# Editing a nanobody against a phage integrase domain from Orbaceae

The surface this nanobody covers is mostly helical, with lysines and glutamates scattered around an exposed phenylalanine and tryptophan. It belongs to a phage integrase central domain-containing protein from Orbaceae, and the sequence here may be just one domain of it.

Target: MSTFKKVATDWFKVKSSKGLIEITLKGIWNSLELHIFPYIGNSSIFKIKAKDFTKVMEPLRANGKLETIKRLCQRINEIMFML

Starting nanobody: EVQLQASGGGLVQAGGSLRLSCAASGRNLRFYDSAWFRQAPGKEREFVTAIKAITGRTSYTDSVKGRFTISRDNAKNTVYLEMNSLKPEDTAVYYCATVDMSEDANLSDESDYEYWGQGTQVTVSS

Predicted complex (target, then binder):
């Protein structure tokens, strides 16, 4: 089963080979583990809709974490592009 | 596939220290969650500690908190268990285990781990 977390893991393994420093890589993965994976990580990648991502971002939006949302959206777009 | 080799066990007096090693081959543990379990004679195998891939977040069973430290060295592809202030009740065969970080594993649940080492005996005398 191709879950969001499994696809994100493949994406992260590729991103880890791009010369980024370890603290940056830890930050990227930590952000996914905190804000994304608890909600959609085990969901089938083919069933996730745009509204699911909007719903996941709502706590961040409510707390004014707009830069965090921007970075997460960029990561999600990259992950979904791997399909 | 991952092959795990646990080593570093032995006989030690109560209050002593040991450092266990779990060396991996076949695949890079950088992307694996890792754990130590132990089985005392006549008892069920029990969770001791785990370390998450990437973030390095750790968890410990209550009886070892403050005495045991799990760590990982990605360059050596090895997970360690540093055991201090050892007690006779720590006597057991210690097993290391790993699971791909992409799995939705409960790290304290032995059935969620994919690969297991053969174990190393730790004996703590009074």
């Amino acid at each position: 089963m191709s879950t969001f977390k499994k696809v994100a893991t493949d994406w992260f393994k590729v991103k880890s080979s791009k010369g980024l420093i370890e603290i940056t890589l830890k930050g990227i993965w930590n952000s996914l583990e905190l804000h994304i994976f608890p909600y959609i990580g085990n969901s089938s990648i083919f069933k996730i809709k745009a509204k699911d991502f909007t719903k996941v971002m709502e706590p961040l939006r409510a707390n004014g974490k707009l830069e965090t949302i921007k970075r997460l959206c960029q990561r999600i777009n990259e992950i979904m592009f791997m399909l | 596939e991952v092959q795990l080799q646990a080593s570093g066990g032995g006989l030690v007096q109560a209050g002593g220290s040991l450092r266990l090693s779990c060396a991996a081959s076949g695949r890079n543990l950088r992307f694996y969650d890792s754990a130590w379990f132990r089985q005392a004679p006549g008892k069920e195998r029990e969770f001791v500690t785990a370390i998450k891939a990437i973030t390095g977040r750790t968890s410990y069973t209550d009886s070892v908190k403050g005495r045991f430290t799990i760590s990982r060295d990605n360059a050596k592809n090895t997970v360690y268990l540093e055991m201090n202030s050892l007690k006779p009740e720590d006597t057991a065969v210690y097993y290391c285990a790993t699971v791909d970080m992409s799995e939705d594993a409960n790290l304290s649940d032995e059935s969620d781990y994919e690969y297991w080492g053969q174990g190393t005996q730790v004996t703590v005398s009074s």

Every structure and outcome below reflects how a prediction model sees the interface, and none comes from the lab. Residues are numbered sequentially along each chain, without an antibody numbering scheme. Each variant carries one edit to the binder and is compared with the parent, the best design so far.

## CDR1 against the first helix

As I read the prediction, F31I is a large loss for binding. In the parent, the binder's F31 rests against target F12, K13 and S16. With isoleucine, the model cannot place the binder with confidence. A short, branched side chain probably cannot cover the patch as a flat ring does.

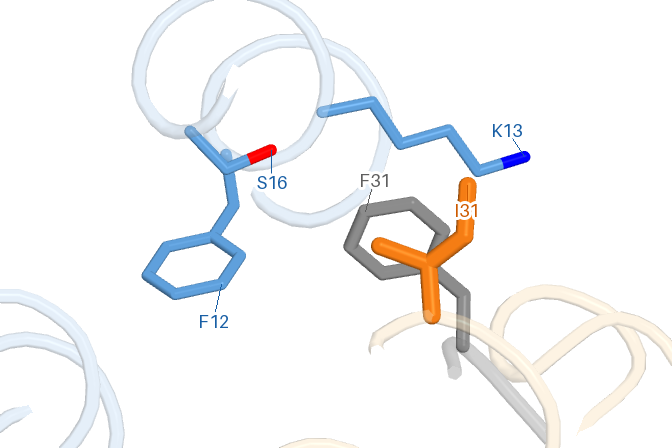
F31I beside target F12, K13 and S16, with the old side chain in gray, the new one in orange and target residues in blue. These views use one predicted model apiece and draw its polar contacts as dashes; the discussion ignores those that don't recur across predictions.

With F31L, predicted affinity falls far below the parent's. Leucine branches farther from the backbone than isoleucine, yet it too leaves the binding position uncertain. Together, the two suggest that hydrophobicity alone is not enough beside target F12 and K13.

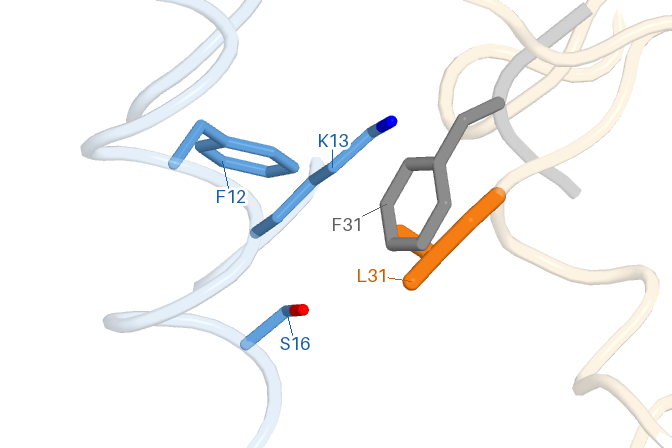
F31L with target F12, K13 and S16.

## Polar contacts from CDR2 and CDR3

The T55Y form is predicted to perform much worse than the parent. Tyrosine touches target N30, just as threonine does, but the binder's K52 loses its salt bridge to target E33. The bulky ring may disturb CDR2 without finding any new partner.

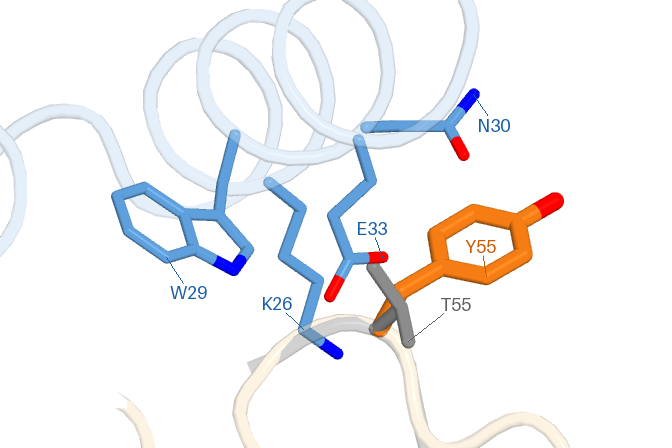
T55Y with target K26, W29, N30 and E33.

The E103A variant is a far weaker binder than the parent in the model. The glutamate forms a salt bridge with target K6, whereas alanine makes no lasting contact. The binder's D104 picks up a hydrogen bond to target N42, which apparently does not replace the charge pair.

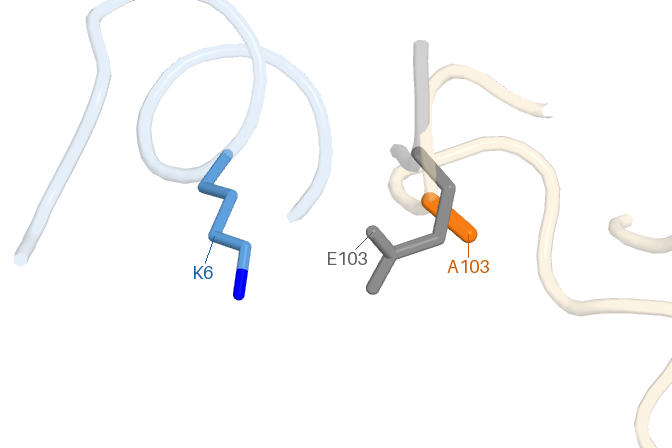
E103A with target K6.

## The F12 patch and the second helix

Introduced into the binder, F31W improves predicted affinity, and this variant becomes the parent. Tryptophan lies against target F12 and K13, though the S16 contact goes, as does the salt bridge from binder D100 to target K13. The contacts alone do not explain the gain. My inference, which also fits isoleucine and leucine, is that a broad aromatic face suits the target's phenyl ring and the hydrocarbon stem of its lysine.

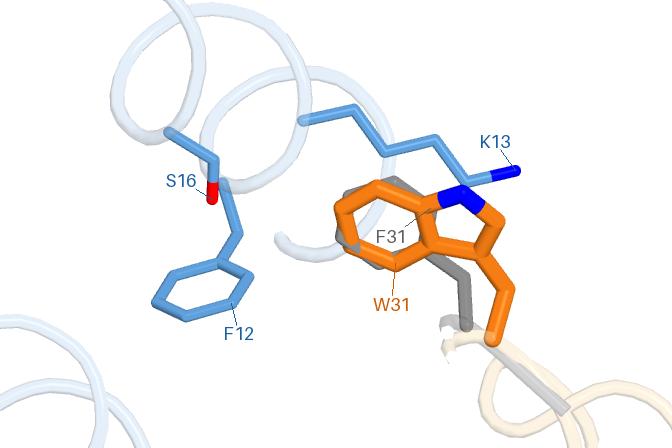
F31W with target F12, K13 and S16.

To my eye, the model makes T55G a loss for binding. Threonine's contact with target N30 disappears, glycine only grazes K26, and the neighboring binder residue I54 lets go of K26. Given the tyrosine result, this position seems to want a modest side chain that fills the space and steadies the loop.

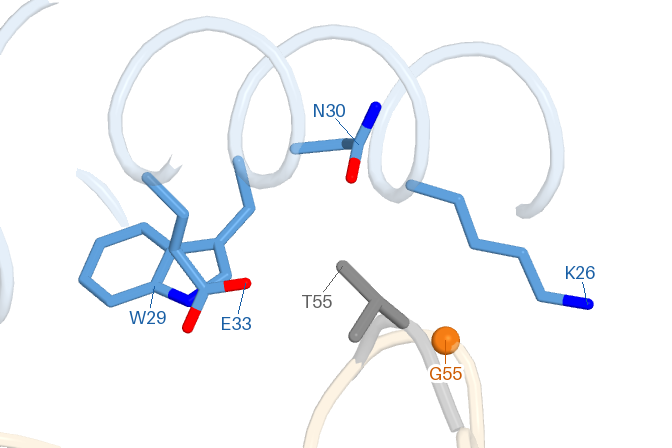
T55G with target K26, W29, N30 and E33.

Computed affinity decreases with K52Y, taking the parent as reference. The lysine pairs with target E33 while sitting close to the like charge of target K5. Tyrosine removes that possible repulsion but merely brushes E33. A positive charge here appears to be worth more than it costs.

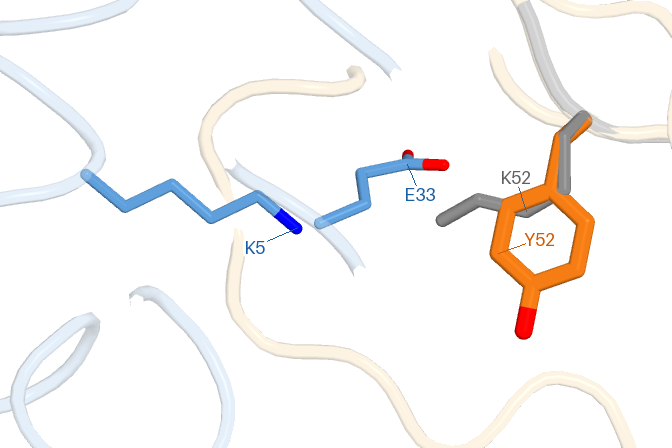
K52Y with target K5 and E33.

## CDR3 along K6 and T9

Against the target, the S102W form is expected to fare much worse than the parent. Serine tucks against target K6 and T9, while tryptophan yields no reliable arrangement of the two proteins. There is probably too little room between loop and helix for an indole.

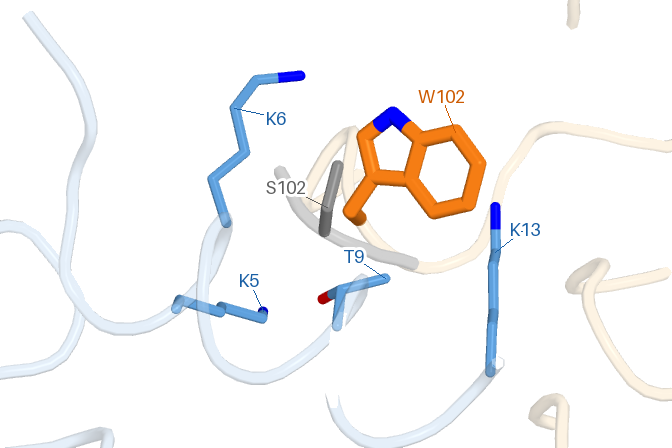
S102W with target K5, K6, T9 and K13.

S102E is a much weaker predicted binder than the parent. Glutamate might seem a natural partner for the nearby target lysines, but the model no longer settles on a binding position. Its length may spoil serine's close fit, and target D10 is a possible source of repulsion.

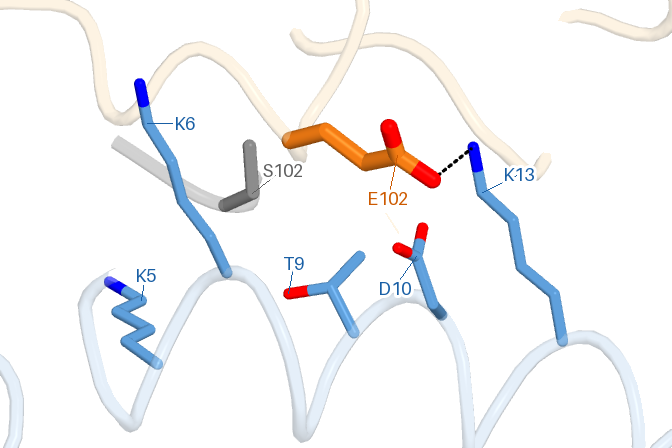
S102E with target K5, K6, T9, D10 and K13.

E103A, this time in the W31 parent, compromises predicted affinity. Alanine retains a backbone hydrogen bond to target K5 but gives up the salt bridge to K6. The drop is milder than before, perhaps because that backbone bond holds the loop. Both backgrounds favor the glutamate.

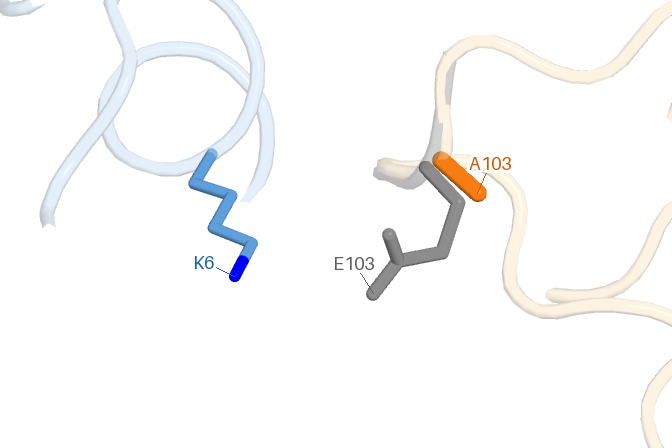
E103A in the W31 background, with target K6.

The way I see it, S102Q is a large predicted loss for binding. Glutamine is about the size of glutamate but neutral, and it also leaves the complex poorly defined. Since aromatic, acidic and neutral replacements all do this, size is the likeliest common problem where serine meets target K6 and T9.

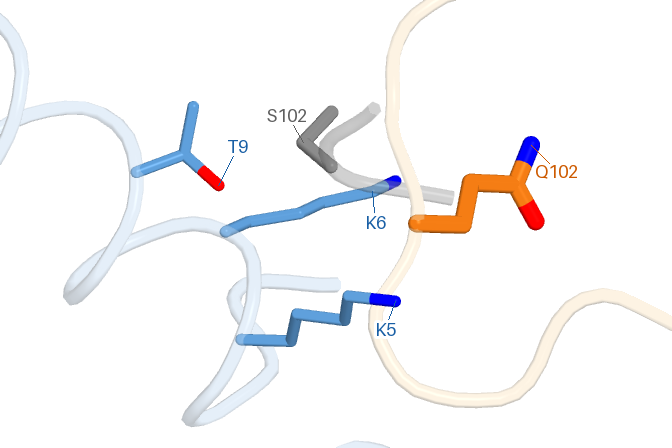
S102Q laid onto the parent's pose, with target K5, K6 and T9.

## Around W29 and E33

After I54W, modelled affinity stays about level with the parent's. Isoleucine touches target F12, K26 and W29. Tryptophan keeps F12 but swaps the other two for S16, E22 and L25, and the binder's M101 loses touch with target T9. This looks like an even trade between neighboring surfaces, and the parent keeps I54.

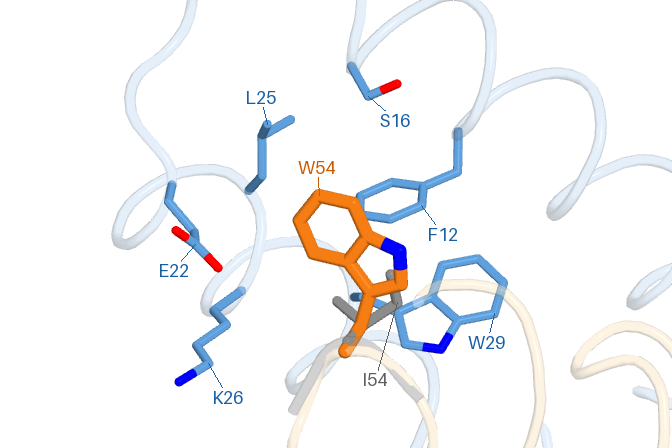
I54W with target F12, S16, E22, L25, K26 and W29.

The M101F form performs far worse than the parent in the prediction. Methionine fits against target T9 and W29, but with phenylalanine the model finds no convincing way to dock the binder. A flexible chain can presumably bend into a space that a rigid ring cannot enter.

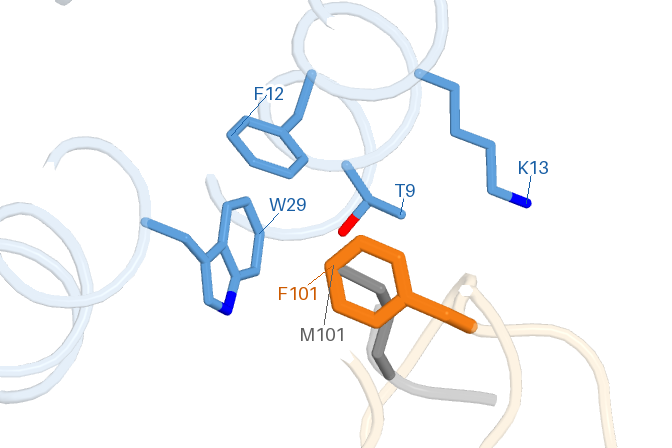
M101F with target T9, F12, K13 and W29.

The K52R variant is about equal to the parent in predicted binding and is not carried forward. Arginine stays near target K5 but drops the salt bridge to E33, and binder E103 loses its backbone bond to K5. Meanwhile, binder T55 gains a W29 contact and a hydrogen bond to E33, and binder D104 meets K5. These gains, absent with tyrosine, may offset the losses.

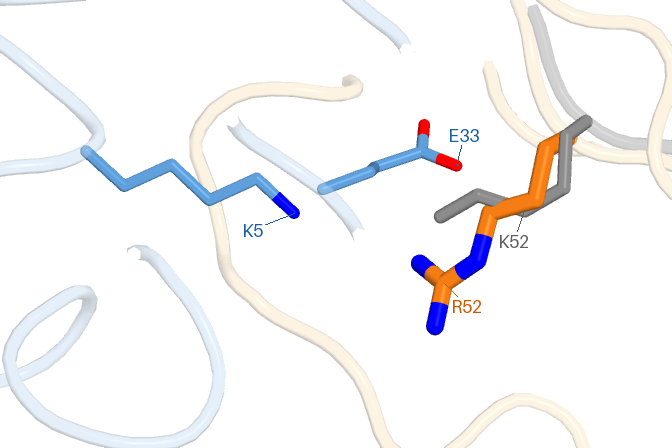
K52R with target K5 and E33.

## The rim of the site and the region around K5

Placing R30F in the binder sharply reduces computed affinity. The arginine, paired with target E22 in the starting design, only skims S16 and L25 in this parent. Phenylalanine sits against E22, a poor chemical match, and the contacts shift widely. Binder W31 reaches target S16, while D100 and D104 form salt bridges to target K13 and K5, respectively.

However, binder S102 and E103 both lose target K6, and E103 also loses its backbone bond to K5. That weakened CDR3 grip may account for the drop.

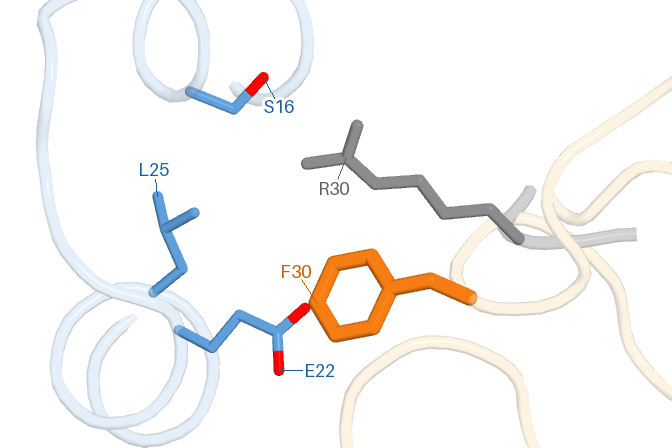
R30F with target S16, E22 and L25.

By my reading, D104I is a predicted gain for binding, and it joins W31 in the new parent. Aspartate touches only target N42, while isoleucine spans K5, G41 and N42. The binder's R57 gives up a salt bridge to target E33, but nonpolar contact with the lysine stem and the adjoining loop seems to more than compensate.

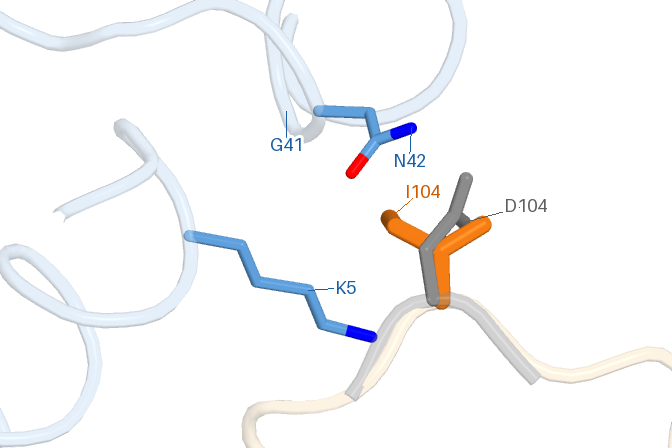
D104I with target K5, G41 and N42.

Relative to this parent, predicted affinity drops steeply with M101E. Glutamate keeps the backbone bond to target K5 and the W29 contact, adding a salt bridge to K5 and a hydrogen bond to W29. Binder R57 also regains its pairing with target E33.

Yet the new carboxylate sits close to E33, the T9 contact goes, and binder I54 leaves target K26. Repulsion and the cost of partly burying a charge probably outweigh the added bonds. Along with phenylalanine, this points to a space that prefers something both flexible and nonpolar.

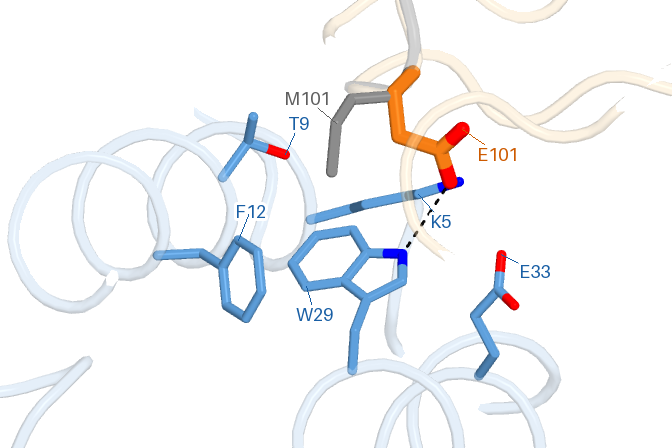
M101E with target K5, T9, F12, W29 and E33.

## The assembled interface

The best design overall is F31W+D104I. It is predicted to bind better than the starting nanobody, with moderate confidence in the modelled interface.

Final nanobody: EVQLQASGGGLVQAGGSLRLSCAASGRNLRWYDSAWFRQAPGKEREFVTAIKAITGRTSYTDSVKGRFTISRDNAKNTVYLEMNSLKPEDTAVYYCATVDMSEIANLSDESDYEYWGQGTQVTVSS

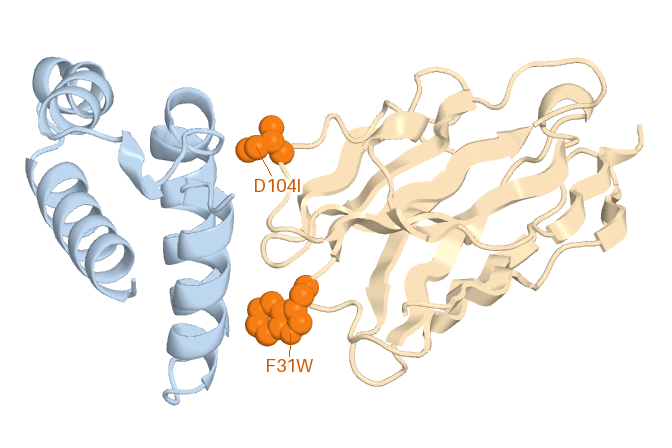
The whole final complex, with the target in pale blue, the binder in pale orange and the side chains changed from the start, W31 and I104, as orange spheres.

## What this target wants

The predictions favor nonpolar contacts across the two helices and the adjoining loop. Binder position 31 wants a broad aromatic against target F12 and K13, with tryptophan the best of those tried. Position 101 suits a flexible methionine against T9 and W29, and position 104 prefers isoleucine to aspartate beside K5, G41 and N42. Position 54 accepts either isoleucine or tryptophan near F12.

Around these, the model favors glutamate at binder position 103 for target K6, lysine or arginine at 52 near E33, a small serine at 102 and a compact threonine at 55 against N30. Arginine is preferred to phenylalanine at 30, even where its direct contact is light.

The predictions argue against aliphatic replacements at 31, larger side chains at 102, a rigid ring or an acid at 101, glycine or tyrosine at 55, and removing the charge at 52 or 103. They also caution against judging an edit by its new salt bridges, which on this surface can come at the expense of the surrounding fit.